Redesigning a minibinder against a Novosphingobium DUF6285 protein

The starting design was a 74-residue minibinder that laid its third helix across a largely helical target, a DUF6285 domain-containing protein from Novosphingobium.

Target sequence: MMCDPTMSELLQAVSEWLGDFDNSAGSYERRIARNALEIVRREHALGGEAQARAGERLRMLLGREGAAAELETALATAIREGRIAYHDPRLRDHLRRWALDCLAIDQPHYIHGLKS

Starting binder sequence: MKRETLGQLHDEVVAEYNSGKITAAEFYEGLDRVKRELEKLGFSESALKIYDFIRRRLAPAYIVLFDFGDPRRR

Structure prediction before any mutation:
Amino acid sequence: MMCDPTMSELLQAVSEWLGDFDNSAGSYERRIARNALEIVRREHALGGEAQARAGERLRMLLGREGAAAELETALATAIREGRIAYHDPRLRDHLRRWALDCLAIDQPHYIHGLKS
Amino acid sequence: MKRETLGQLHDEVVAEYNSGKITAAEFYEGLDRVKRELEKLGFSESALKIYDFIRRRLAPAYIVLFDFGDPRRR
Repeated sequence: MMCDPTMSELLQAVSEWLGDFDNSAGSYERRIARNALEIVRREHALGGEAQARAGERLRMLLGREGAAAELETALATAIREGRIAYHDPRLRDHLRRWALDCLAIDQPHYIHGLKS
Repeated sequence: MKRETLGQLHDEVVAEYNSGKITAAEFYEGLDRVKRELEKLGFSESALKIYDFIRRRLAPAYIVLFDFGDPRRR
């Protein structure tokens, strides 16, 4: 389960900012760049387990084996082709759990009161 | 500085969303307004790209939570 933009894309964007711009501007640009780096750090720490959980749910949902990335592609195809209904409760549960895992990486302050 | 005031605008949009005061659509609109203000003040293209990348990562998760199961959308 790779988020878009990826860790590499976030790192490249921060590298470009450091290399191409005089950052004598205020603290907000630095905070934006730091936030991107913190997202990468948290994804490095948390992403493996999030991918493992997503893969387990997807294997059950799709009835097949595979790595999480392969299963995400298969899920997208199955939804597009109508093999999994939009309102399928297993799809909705997967998407909700995926969203919470993404927010734990991308903006943990938000999920502070939502974790159950 | 004026840029720090814009940082407070970003934090306020996030805080309103985190507290449930605004919807996902209002959150996206709020962040887009912050981006437009950053452009007006001459923030670098590379900083705006980082901001846009962060926004793009956040958006799908917020939409799923609000559209599919967040109690605040009931």

All structures and outcomes here were predicted by a model; none came from the bench.

Along that helix, binder I50, F53 and I54 covered a hydrophobic surface including target L10, A13, W17, I32 and I39, while binder R57 formed salt bridges with target E43 and D106. Farther along, binder residues 61 to 68 met the target's L95, A99 and L103. Each round was compared with the reference, the best design so far, and its changes were kept only if it outperformed that design.

Round 1, F43K, underperformed the starting design in silico. The binder's loop phenylalanine had packed against target Y28 and E29, whereas lysine kept only E29. A charged side chain was probably poor cover for the tyrosine ring, even with a glutamate nearby.

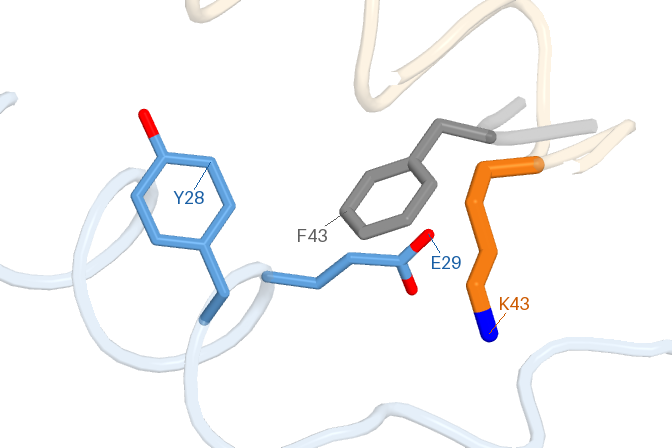
F43K beside target Y28 and E29, with the old side chain gray, the new one orange and target residues blue. Throughout, dashed lines are the polar contacts of just the one model drawn; the text follows the consensus of the predictions, so the two can differ.

In round 2, N18L came out level with the reference. Leucine rested against target Y110 as asparagine had, so the extra hydrophobicity brought no evident benefit.

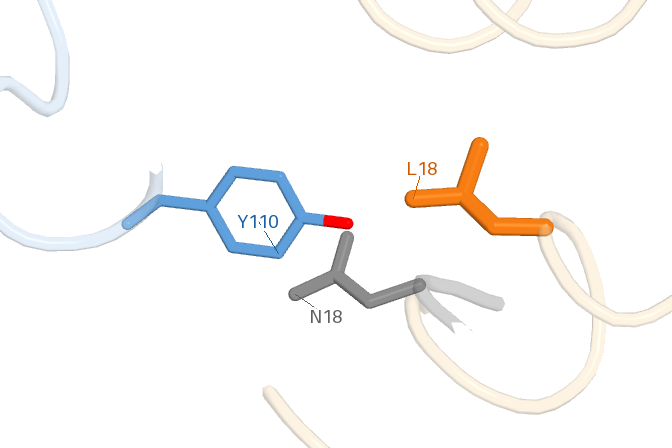
N18L near target Y110, with the old binder laid onto the new pose.

Round 3 combined S46A/F53Q/I54V/R57A and underperformed by a wide margin. The model could no longer place the binder reliably. Alanine could not supply R57's salt bridges, and the changes at binder 53 and 54 reduced the nonpolar surface available to target L10, A13 and I39. Any of these could have contributed.

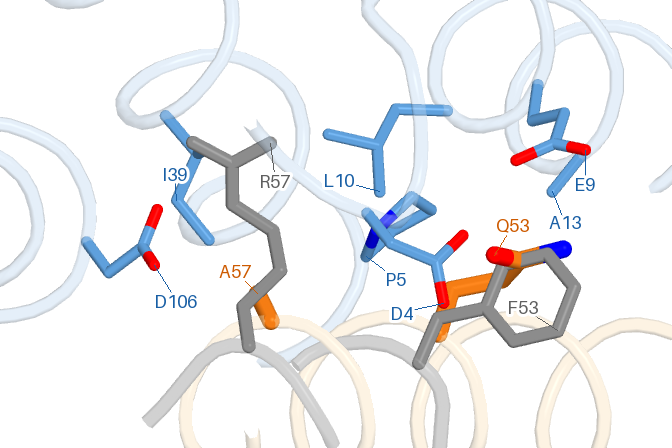
R57A and F53Q with target P5, L10, A13, I39 and D106.

V14L, in round 4, made no real difference. The binder's valine had only grazed target Q107, and the longer leucine found no lasting partner.

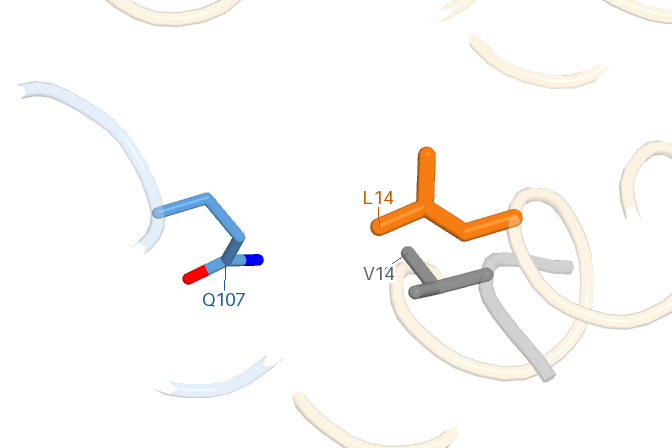
V14L near target Q107, with the old binder laid onto the new pose.

Round 5 tried N18M, which outperformed the starting design in silico and became the reference. Methionine only brushed target Y110, where asparagine had packed. Elsewhere, a backbone hydrogen bond appeared between binder D67 and target R92, while one between binder G69 and target R96 disappeared. The contacts offered no clear explanation for the gain.

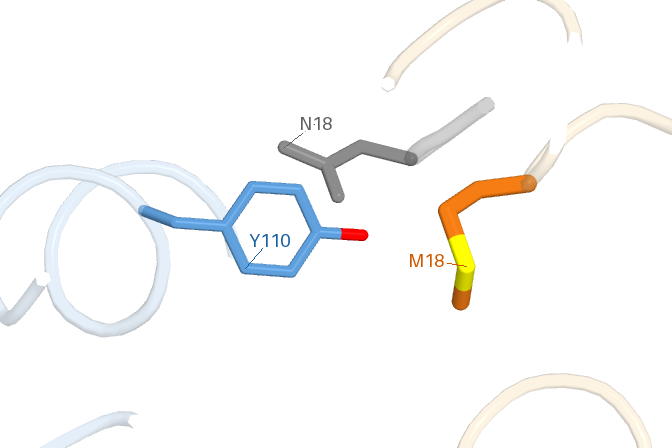
N18M near target Y110, with the old binder laid onto the new pose.

With M18V/F43N/F53Y/D67W, round 6 underperformed. Binder V18 lost touch with target Y110, and N43 scarcely reached the Y28 and E29 that phenylalanine had covered. Binder Y53 kept the old ring's partners, while W67 traded the backbone bond to target R92 for packing on Y86. The thinner cover on target Y28 echoed round 1, though no change was isolated.

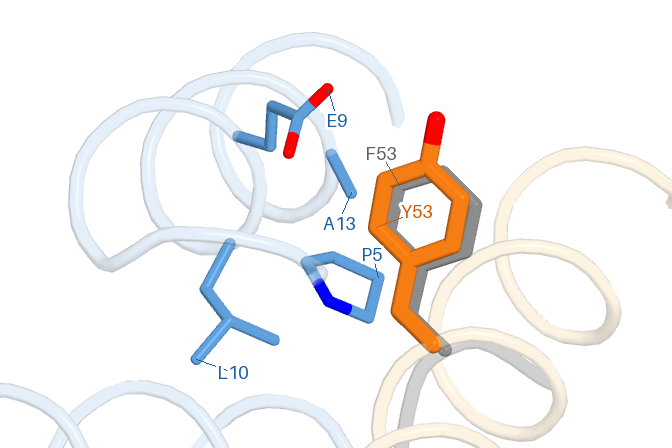
F53Y against target P5, E9, L10 and A13.

F68Y underperformed in round 7. Tyrosine retained packing on target Y86, R92 and L95, reached L91 and hydrogen-bonded to the Y86 backbone, but binder D67 lost its bond to target R92. Partly burying a hydroxyl may have cost more than the new bond repaid.

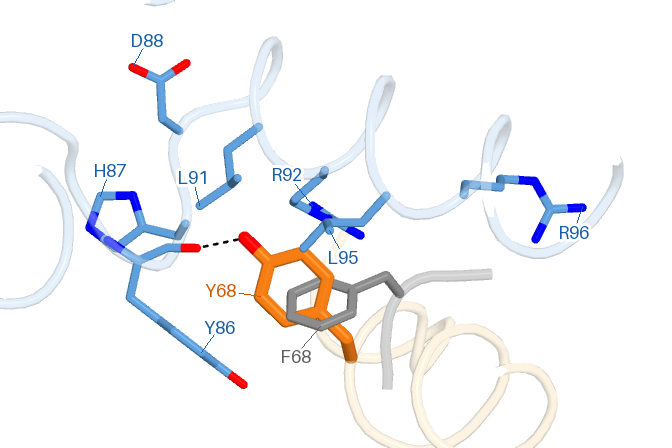
F68Y among target Y86, L91, R92 and L95.

Round 8, D11E, matched the reference. Aspartate had sat at the fringe of target Q107 and H109, and glutamate carried the same charge without settling on any target residue.

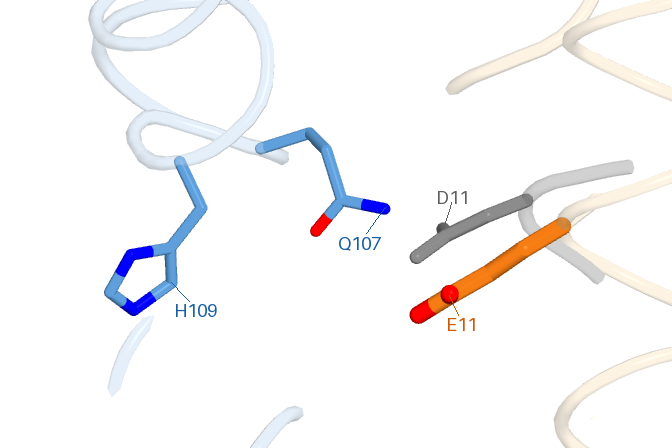
D11E near target Q107 and H109.

In round 9, Y62L outperformed the reference in silico and was carried forward alongside N18M. Leucine gave up tyrosine's hydrogen bond to target Q107 but kept the packing on L103 and Y110. Binder I54 also gained contact with target I32, and binder R57 with target I39. The smaller side chain may have let the helix seat better.

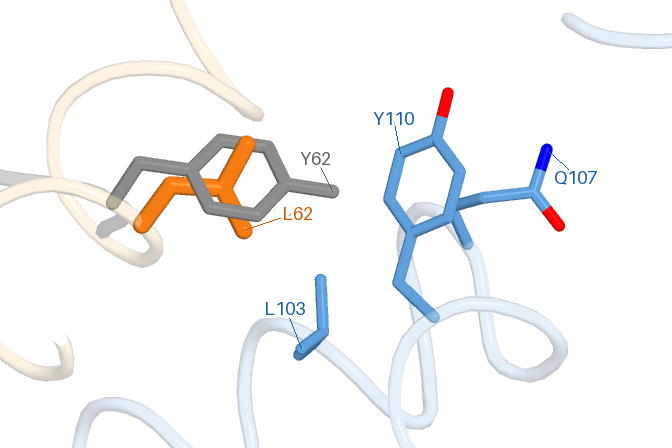
Y62L beside target L103, Q107 and Y110.

Round 10 brought L6G/V14T/R57K/P60F and underperformed heavily. Binder K57 kept the salt bridge to target D106 but lost the one to E43 and the hydrogen bond to the P5 backbone. Lysine lacks arginine's broad guanidinium group, which can serve several partners at once, making it a plausible cause. Binder G6 also loosened contact with target Y28, while T14 stayed on target Y110 and F60 gained packing on target W98.

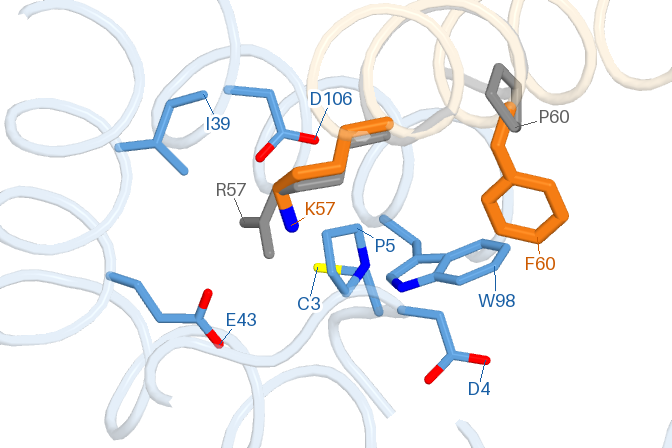
R57K and P60F with target P5, E43, W98 and D106.

H10D/K49N/L65D/F66I underperformed in round 11. Binder D10 lost only faint contacts, but N49 gave up the salt bridge to target E16, and I66 no longer reached target L114. Binder D65 put a charge against target L100 and L103, where leucine had packed on R96, A99 and L100. That mismatch probably hurt, although its share could not be separated.

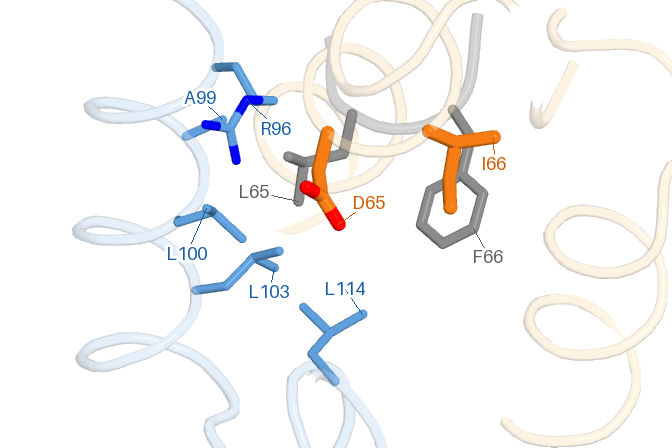
L65D and F66I with target A99, L100, L103 and L114.

Round 12's R3K left the design on a par with the reference. Arginine had only skimmed target G26, Y28 and E29, so little was at stake when lysine made no stable contact.

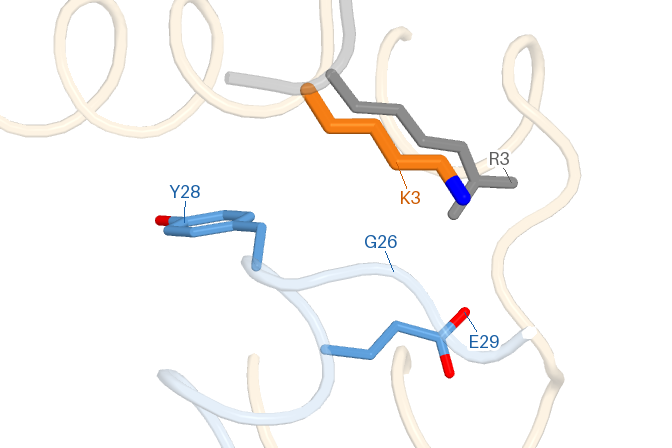
R3K near target G26, Y28 and E29.

S44A, in round 13, was likewise neutral. Serine had lightly touched target W17 and E29, and alanine made a backbone hydrogen bond to E29, an interaction that needs no side-chain hydroxyl.

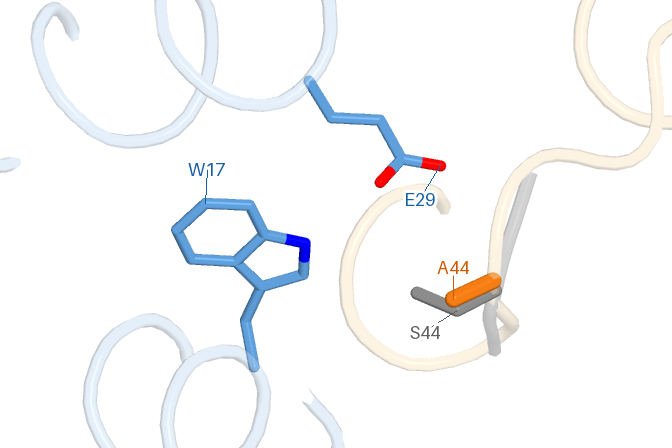
S44A beside target W17 and E29.

Round 14, I50L/R57F/P60N/A61M, underperformed severely. No dependable binding arrangement emerged, so the new contacts could not be read. Phenylalanine at binder 57 had no charge to offer target E43 and D106. The reshaped side chain at 50, or the bulkier one at 61 near target A99, may also have fitted poorly.

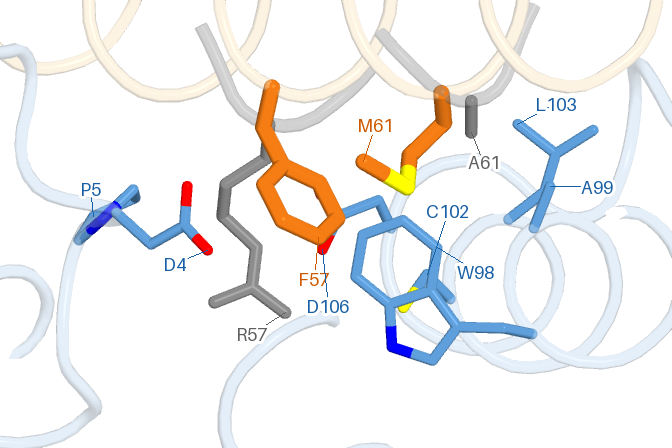
R57F and A61M with target P5, W98, A99 and D106.

In round 15, G69A neither outperformed nor underperformed the reference. Glycine had just brushed target R92, and alanine lay equally lightly against R92 and R96. Alanine generally suits a helix better, but that gave no visible advantage here.

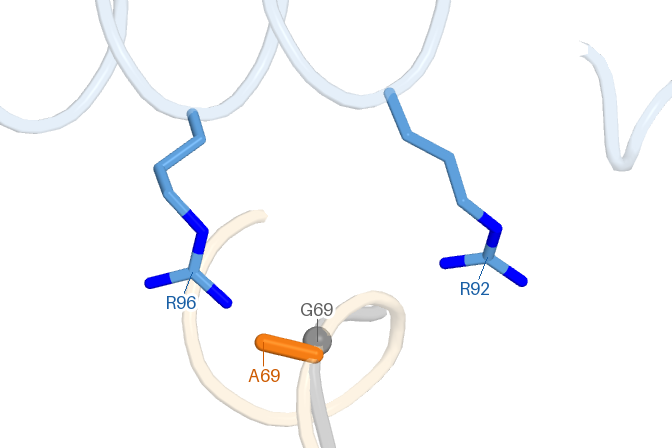
G69A near target R92 and R96.

L6A/I50L/R56E/R57W underperformed drastically in round 16. Again the model found no trustworthy placement. Binder R56 had paired with target D4, which glutamate would be expected to repel, and tryptophan could not replace R57's salt bridges. The changes at binder 6 and 50 also altered residues that had packed on target Y28 and W17, respectively, so the cause remained unresolved.

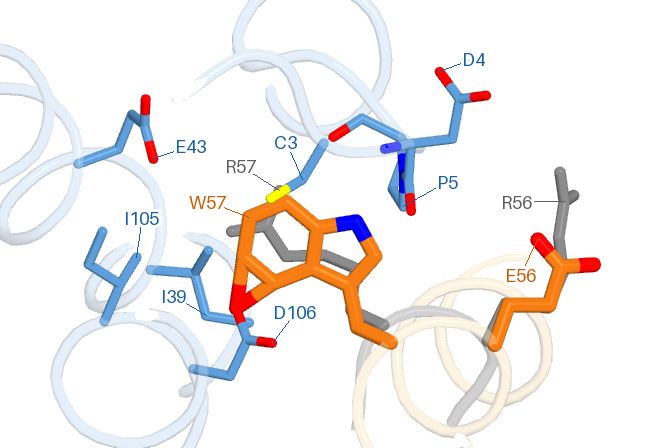
R57W and R56E with target D4, P5, E43 and D106.

Round 17 tested Y51K/R56Q/V64L/L65V, which underperformed. Binder K51 stayed on target I32 and added a hydrogen bond to Y28, L64 kept valine's partners, and V65 still lay against target A99 and L100. Binder Q56, however, lost the salt bridge to target D4. That loss, with reduced packing by binder I54 and R57, may have outweighed the additions.

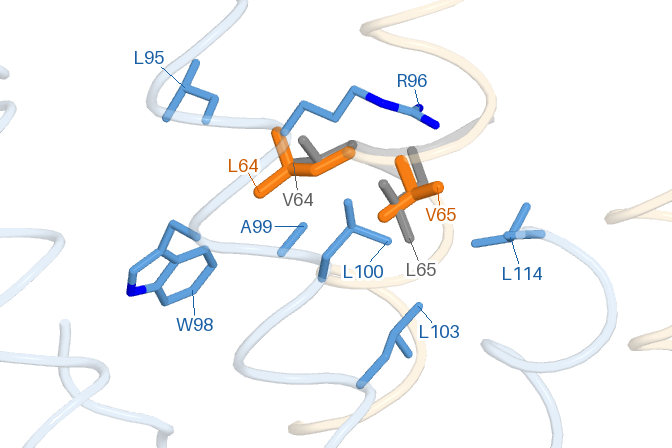
L65V and V64L with target L95, W98, A99 and L100.

In round 18, F43M/A47G/V64T/G69A outperformed the reference in silico and replaced it. Flexible, nonpolar M43 kept target Y28 and E29 and also reached I32, while binder G47 eased off target E29. Binder T64 held target L95 and A99 but left W98, and A69 now packed on target L95 and R96. Binder S44 also regained hydrogen bonds to target E29. G69A alone had been neutral, and no single change could be credited.

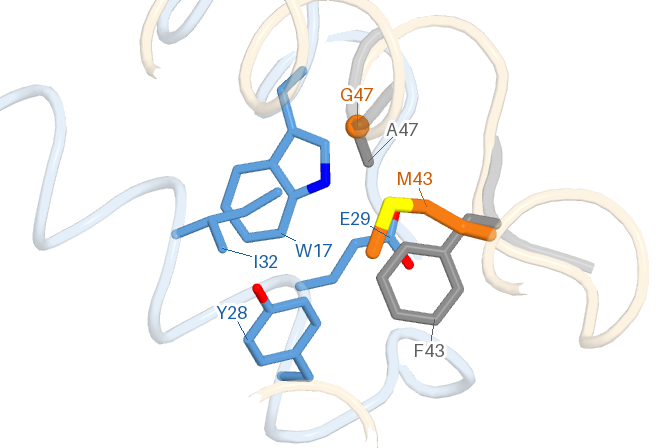
F43M and A47G with target W17, Y28, E29 and I32.

That design was the best overall. Carrying N18M/F43M/A47G/Y62L/V64T/G69A, it far outperformed the starting design in silico, with a confidently predicted interface.

Final binder sequence: MKRETLGQLHDEVVAEYMSGKITAAEFYEGLDRVKRELEKLGMSESGLKIYDFIRRRLAPALITLFDFADPRRR

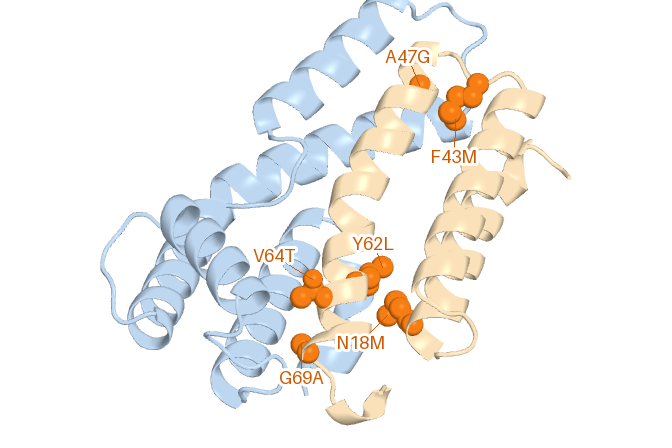
The final complex, with the target pale blue, the binder pale orange and side chains that differ from the start as orange spheres.

Against this target, the predictions favored an interface carried by the third helix, with arginine at binder 57 bridging target E43 and D106. Every design that replaced it underperformed greatly, even with lysine, although it was never changed alone. The best design also kept binder R56 and K49 opposite target D4 and E16, and hydrophobic I50, F53 and I54 over the surface around target A13, W17 and I32.

Around that core, the predictions favored nonpolar side chains: phenylalanine or methionine at binder 43 to cover target Y28, methionine at 18 and leucine at 62 beside target Y110, leucine at 65 against target A99 and L100, and phenylalanine at 68 against target Y86. Conservative changes at binder 3, 11, 14 and 44 mattered little. The models argued against lysine at 43 and tyrosine at 68 and, less directly, against aspartate at 65 or removing the positive charges facing the target's acidic residues. An added hydrogen bond was not by itself a sign of stronger predicted binding.